Interviewer: The target is the sulfur carrier protein ThiS: MPGLKIFNPEKEGGILVVIVFVNGEKQELPASSTVQSASEYLGISGKHLVAELNLEILPRDIWSEKKLADGDHLEFIGFVGGGRQES

The starting binder is a nanobody: EVQVVESGGGLVQPGGSLRLSCAASGFTFTPTSSLVAWYRQAPGNQHERVAIILEDGSTAYPDSVKGRFTISRDNAKNTGYLQMNSLKSEDTAVYYCARIGKNEGLGRDNVYWGQGTQVTVSS

Predicted structure:
């Protein structure tokens, strides 16, 4: 089968993504997502919302700098929007 | 010199009870949240969260401990508690308390853990 090009659909077909498990469900997020932007992208909010990334609680004021990687497990606790169940 | 100190662990028979305490103190430590979380780790396992109490007082527990463990706190004493009832051998682990605060100055919030307290459930 000579002449077959190898395609990289992520680079040719749109925005690069990161695969993260959020509250136990697989999500495709923009590749440069942070914990903060993930909460916004998924519509998850709450005055006392807590994030746990890979079994570590993250204080709210570092969410905007905490970048997500493929395979990360993110739990939001105490949310009131977005339709996610509390864990 | 941030201090989080767990206490109250010990050896107990199956079906027994223990009450863990988590004191957050230190000359330079300022708790910035009333949130308390309890985690545990058994040898060879990843740690797991077994209880959390949020600033508004709402709580969450995994199914493995729901109905048996109760988290509470006393904000005036900067102390969290974990009441553990109907203990099983599977509850044997080192239990860690997590608190949120700052160590001097205008820095960002951090999570602080103690050294842990051993709970052993054995007949």

Where do they meet?

Designer: Target strand residues Val50 and Ile77 meet binder Leu35, Ile52 and Leu54, while target His48 meets binder Glu55 and Asp56. In the binder's framework, Tyr39 and Arg49 pair with target Glu52, and Gln46 and His47 rest on target Leu55. CDR3 covers target loop residues Ile57, Pro59 and Asp61, reaching helical Glu65. Numbering is sequential along each chain, with no antibody scheme. Every structure and binding effect here is computed, not measured.

Interviewer: Where does the replacement D109R stand against the start, our first baseline?

Designer: Far behind, as predicted. In CDR3, Asp109 touches target Pro59 and makes a backbone hydrogen bond to target Asp61. Arginine would relieve the like-charge pairing, yet the variant cannot be placed reliably, so the cause is unclear.

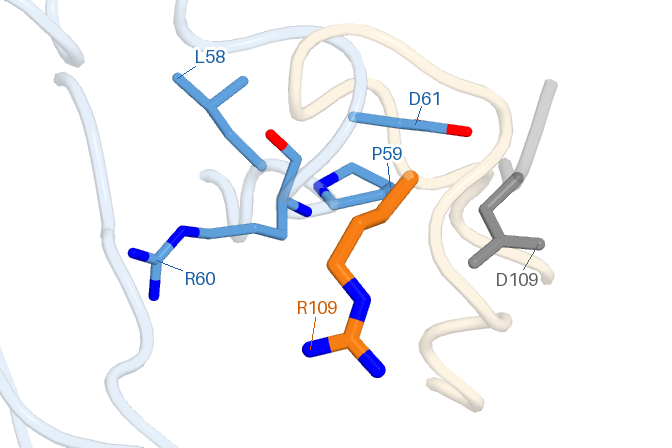
D109R laid onto the earlier pose, with the old side chain gray, the new one orange, and target Leu58, Pro59, Arg60 and Asp61 blue. Here and below, any dashes link polar atoms that lie close in one sampled model; some don't hold up in repeat predictions, and the text doesn't count them.

Interviewer: Is G105E better, worse or a tie?

Designer: A predicted tie. Neither residue at this CDR3 position keeps steady contact with the target. Binder Ile100 gains contact with target Ile57, without evident benefit, and the baseline stays.

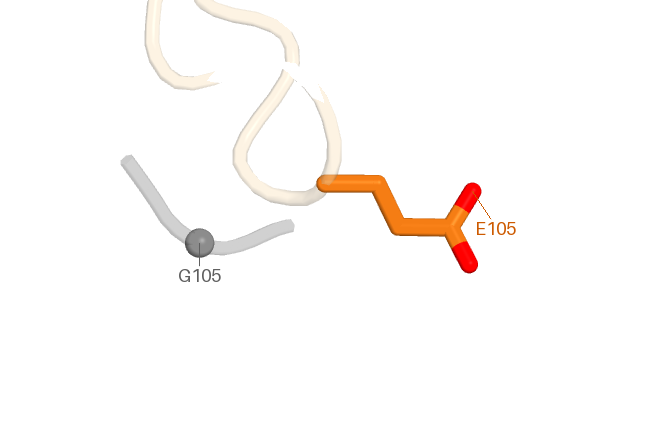
G105E, with the old binder laid onto the new pose and no target residue close enough to draw.

Interviewer: D109G: good idea or bad for binding?

Designer: Neither; modelled binding holds about steady, so Asp109 stays. Glycine gives up target Pro59 but keeps the backbone hydrogen bond to target Asp61, and binder Ile100 again picks up target Ile57. That bond may matter more than the side chain.

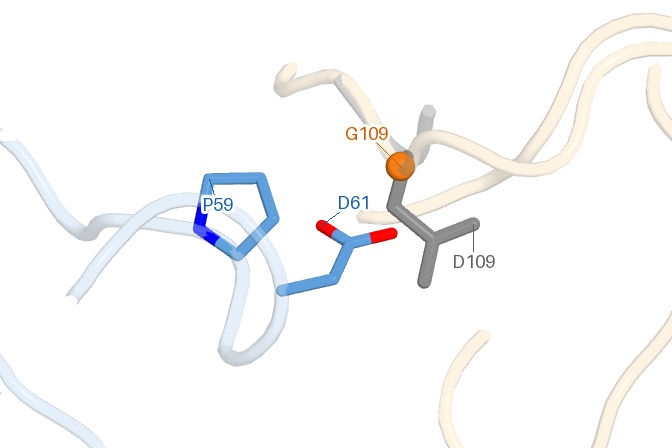
D109G beside target Pro59 and Asp61.

Interviewer: Is I52R enhancing, neutral or detrimental?

Designer: Strongly detrimental to predicted affinity. Ile52, in CDR2, lies against target Ile77, whereas the arginine variant finds no dependable binding position. A long, charged side chain probably suits this hydrophobic patch poorly.

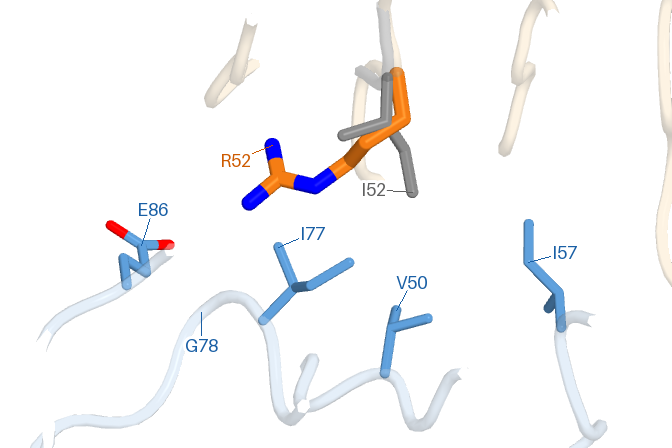
I52R laid onto the earlier pose, near target Val50, Ile57 and Ile77.

Interviewer: Would L35Y compromise the binder's hold?

Designer: Yes, severely, the prediction says. Leu35, in CDR1, touches target Val50. With tyrosine no convincing complex emerges, perhaps because the ring needs more room.

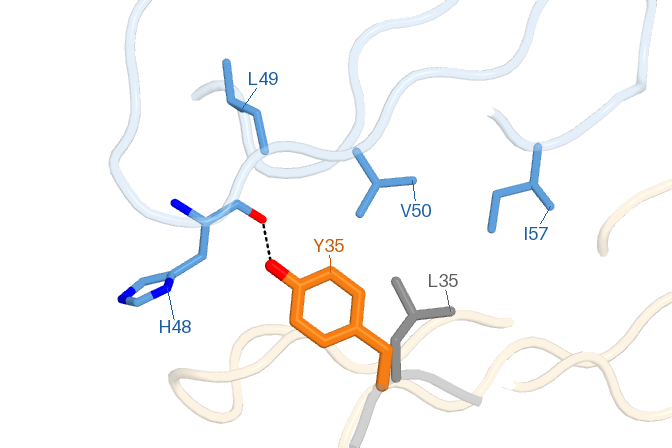
L35Y with target His48, Leu49, Val50 and Ile57.

Interviewer: Where does V111L stand relative to the baseline?

Designer: Ahead in predicted binding, and it becomes the baseline. Val111, in CDR3, rests on target Ile57 and Pro59, while leucine only grazes them. It keeps the position hydrophobic, but these contacts don't explain the gain.

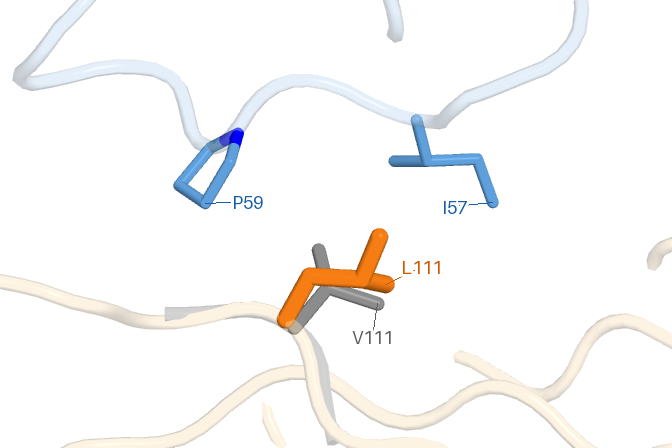
V111L beside target Ile57 and Pro59.

Interviewer: Better, worse or tie for G107N?

Designer: Much worse, by prediction. Gly107, in CDR3, has no lasting target contact, and asparagine merely brushes target Pro59 and Asp61. Glycine allows unusual backbone angles, which this loop may need.

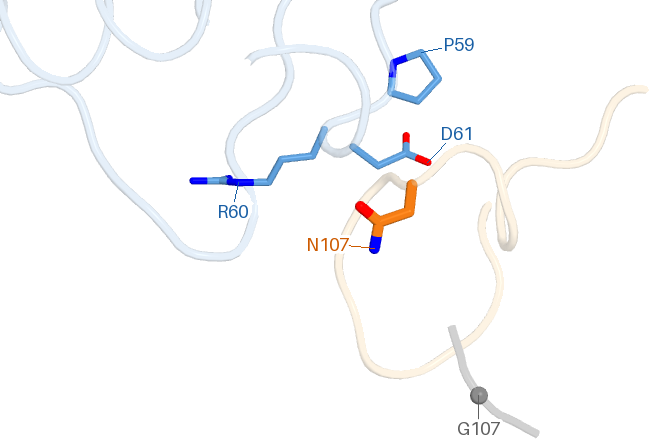
G107N, with the old binder laid onto the new pose, near target Pro59, Arg60 and Asp61.

Interviewer: Is A60Y a good idea or a bad one?

Designer: Good; computed affinity rises, and it joins V111L in the baseline. Ala60, in CDR2, hardly reaches target Ile77, whereas tyrosine lies against both it and target Gly78. The broad ring plausibly covers surface that a methyl group cannot.

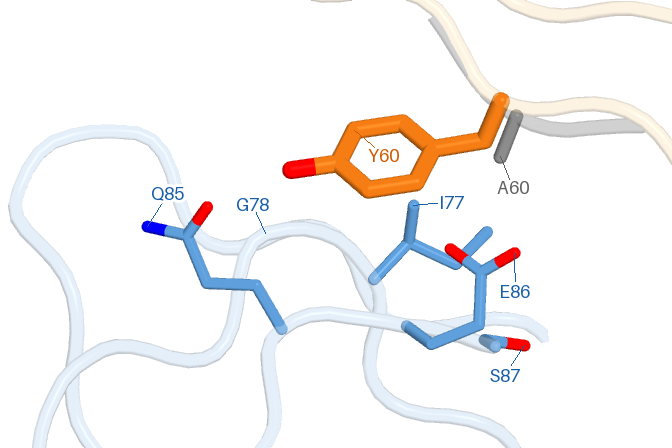
A60Y with target Ile77, Gly78, Gln85, Glu86 and Ser87.

Interviewer: How would you classify Y60E?

Designer: As strongly detrimental in the model. Glutamate keeps target Ile77 but loses Gly78, and binder Arg108 stops resting on target Asp61. A charged group seems a poor substitute for the ring on this nonpolar surface.

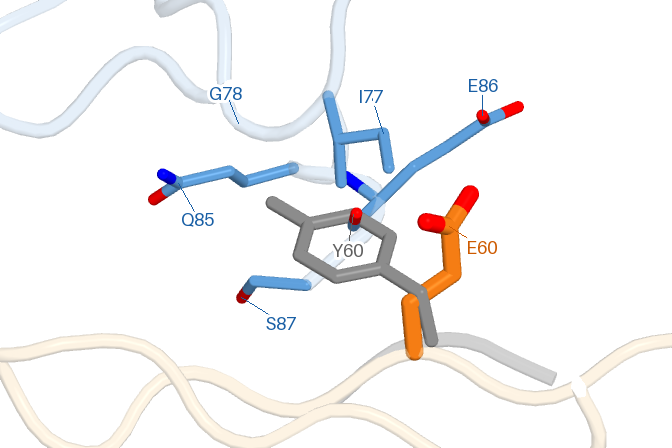
Y60E with target Ile77, Gly78, Gln85, Glu86 and Ser87.

Interviewer: Would L54Y compromise the hold?

Designer: Yes, a large loss is expected. Leu54, in CDR2, sits against target Val50 and Ile77, and tyrosine leaves the binding arrangement uncertain. The spot may be too snug for a ring.

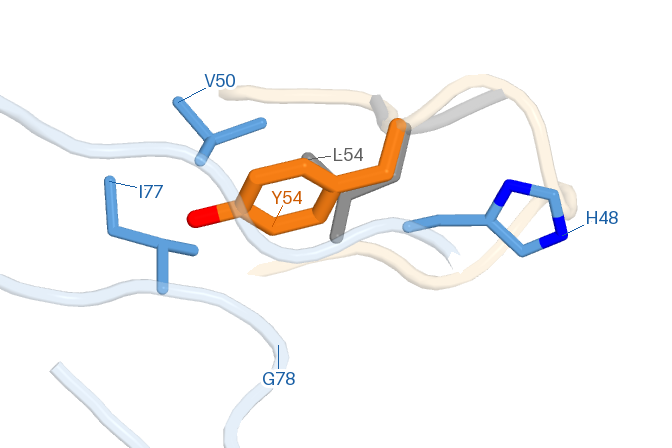
L54Y laid onto the earlier pose, near target His48, Val50, Ile77 and Gly78.

Interviewer: Where does the D109L round leave us?

Designer: Far behind the baseline in predicted binding. Leucine touches target Pro59 and Asp61 but lacks aspartate's backbone hydrogen bond. Target Asp61 also loses its salt bridge with binder Lys102 and its packing with binder Arg108. Since glycine is tolerated and arginine is not, I infer that larger side chains disturb the loop's shape.

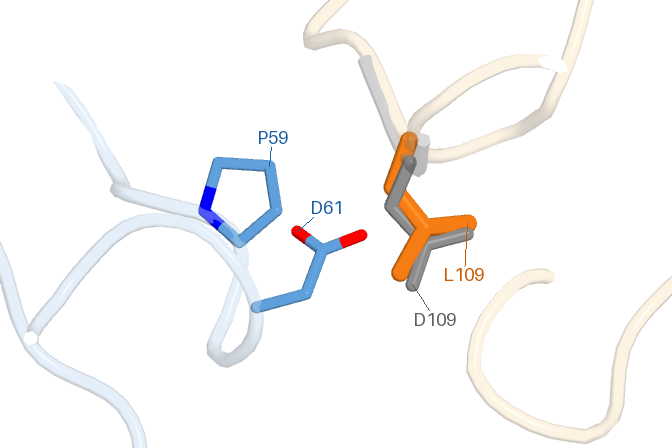
D109L beside target Pro59 and Asp61.

Interviewer: Would you tag R108K better, worse or tie?

Designer: A computed tie, so Arg108 stays in CDR3. Lysine preserves the salt bridge to target Glu65 and contact with target Asp61. It loses target Ile62, and binder Ile100 comes away from target Pro59. The shared positive charge may be what counts.

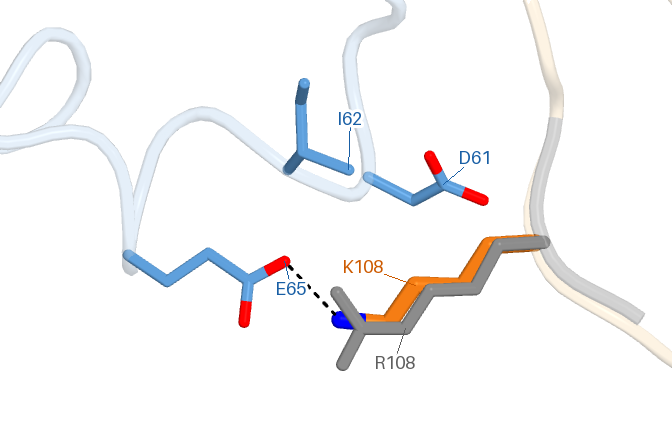
R108K with target Asp61, Ile62 and Glu65.

Interviewer: And N110K, good idea or bad?

Designer: Good; predicted affinity improves, and the baseline takes it on. At this CDR3 position, asparagine and lysine alike only skim target Pro59, so contacts don't account for it. Extra positive charge might suit the site's acidic residues.

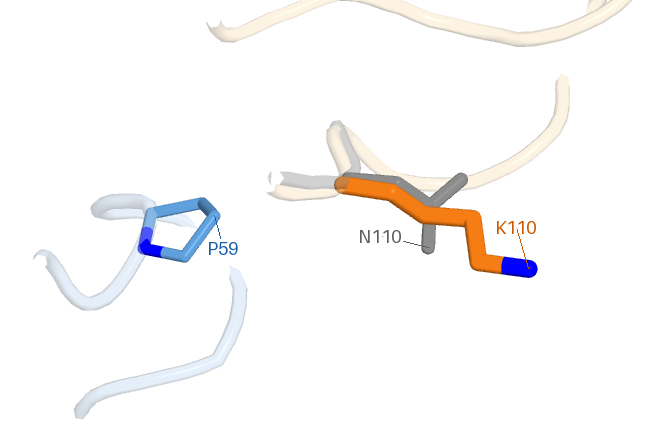
N110K beside target Pro59.

Interviewer: Is Y60Q enhancing, neutral or detrimental?

Designer: Detrimental, according to the prediction. Like glutamate, glutamine retains target Ile77 and loses Gly78. As it is uncharged, the missing ring probably contributes to both losses.

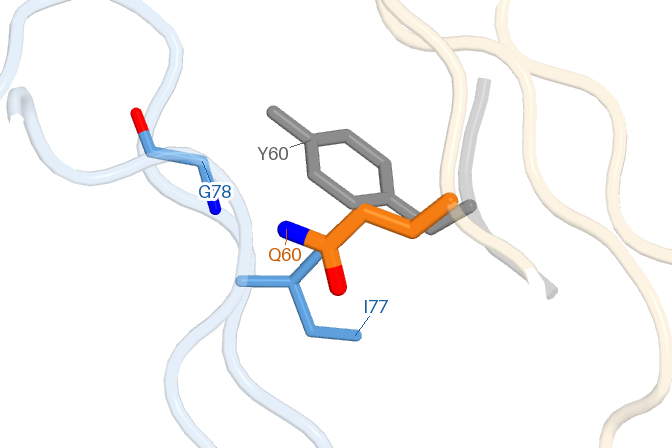
Y60Q beside target Ile77 and Gly78.

Interviewer: Is L111Y likely to compromise the hold?

Designer: Yes, the modelled hold weakens sharply. In this baseline Leu111 lies against target Glu56 and Ile57, as does tyrosine, and binder Arg108 even gains a hydrogen bond to the backbone of target Asp61. The contacts leave the loss unexplained, though bulk is a possibility.

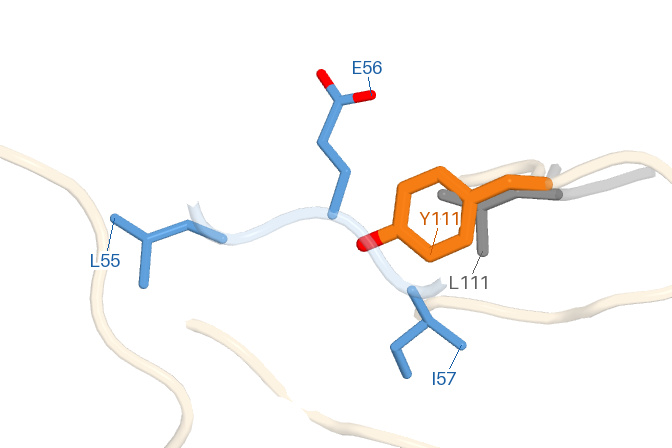
L111Y with target Leu55, Glu56 and Ile57.

Interviewer: Where does D56Y stand?

Designer: Behind the baseline, as computed. Both residues at this CDR2 position touch target His48. With tyrosine, however, binder Glu55 loses its packing against that histidine, as does binder Arg108 against target Asp61. The ring may unsettle the surrounding fit.

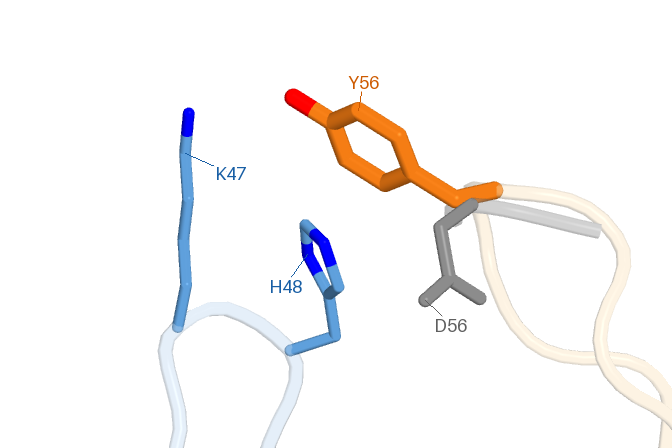
D56Y beside target Lys47 and His48.

Interviewer: Is I52F better, worse or a tie?

Designer: Far worse in the prediction. Phenylalanine keeps isoleucine's contact with target Ile77 and adds target Val50 and Ile57. Touching more need not mean fitting better, and the ring may crowd the interface.

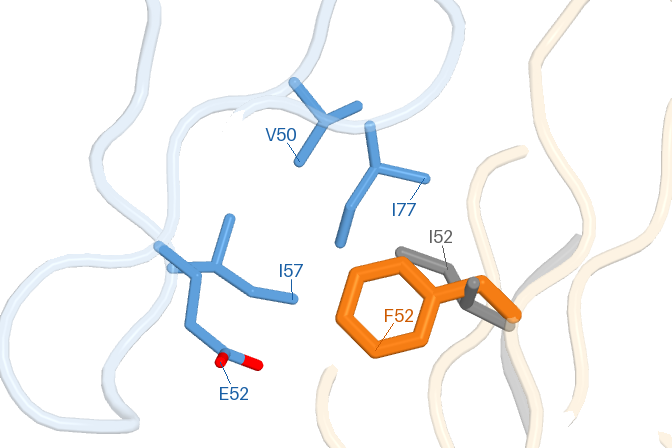
I52F with target Val50, Glu52, Ile57 and Ile77.

Interviewer: I52Y: good idea or bad?

Designer: Bad; predicted binding drops steeply. Tyrosine keeps target Ile77, reaches target Ile57 and hydrogen-bonds to target Glu52, while binder Arg49 shifts from target Ile77 to Glu75. Arginine and both rings all fare badly here, which points to size as the limit.

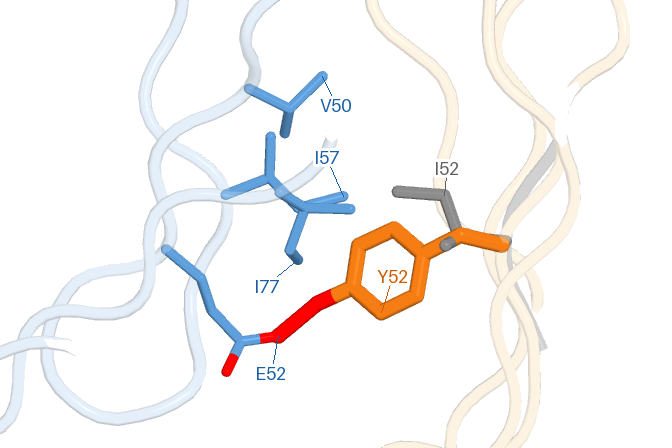
I52Y with target Val50, Glu52, Ile57 and Ile77.

Interviewer: Which design ranks best overall?

Designer: The one carrying V111L, A60Y and N110K. Its predicted binding is far better than the start's, and its interface is modelled with confidence.

Its sequence is: EVQVVESGGGLVQPGGSLRLSCAASGFTFTPTSSLVAWYRQAPGNQHERVAIILEDGSTYYPDSVKGRFTISRDNAKNTGYLQMNSLKSEDTAVYYCARIGKNEGLGRDKLYWGQGTQVTVSS

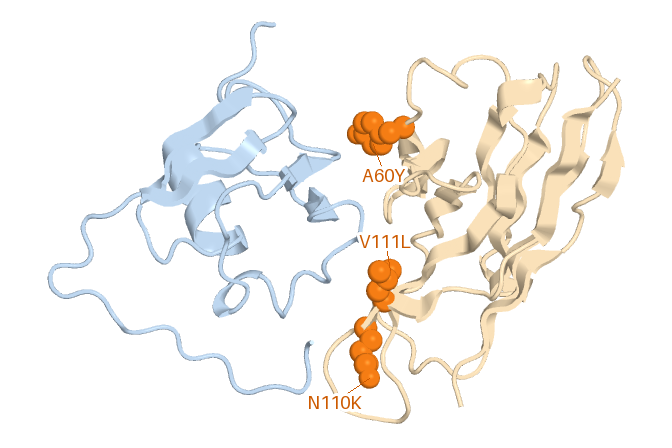
The whole final complex, with the target pale blue, the binder pale orange and the side chains that differ from the start as orange spheres.

Interviewer: So what does this target want from a binder?

Designer: The predictions favor medium-sized aliphatic side chains around target Val50, Ile57 and Ile77: isoleucine at binder position 52 and leucine at 35, 54 and 111. Among the positions tried, a ring helps only at 60, where tyrosine spans target Ile77 and Gly78.

In CDR3 they favor Gly107, aspartate or glycine at 109 to keep the backbone bond to target Asp61, and lysine at 110. Either arginine or lysine at 108 can pair with target Glu65.

The best model also keeps binder Tyr39 and Arg49 on target Glu52, binder Gln46 and His47 on target Leu55, and binder Glu55 on target His48, though no round tests those positions.

On the binder, the predictions argue against rings at 35, 52, 54, 56 and 111, arginine at 52, glutamate or glutamine at 60, asparagine at 107 and large side chains at 109.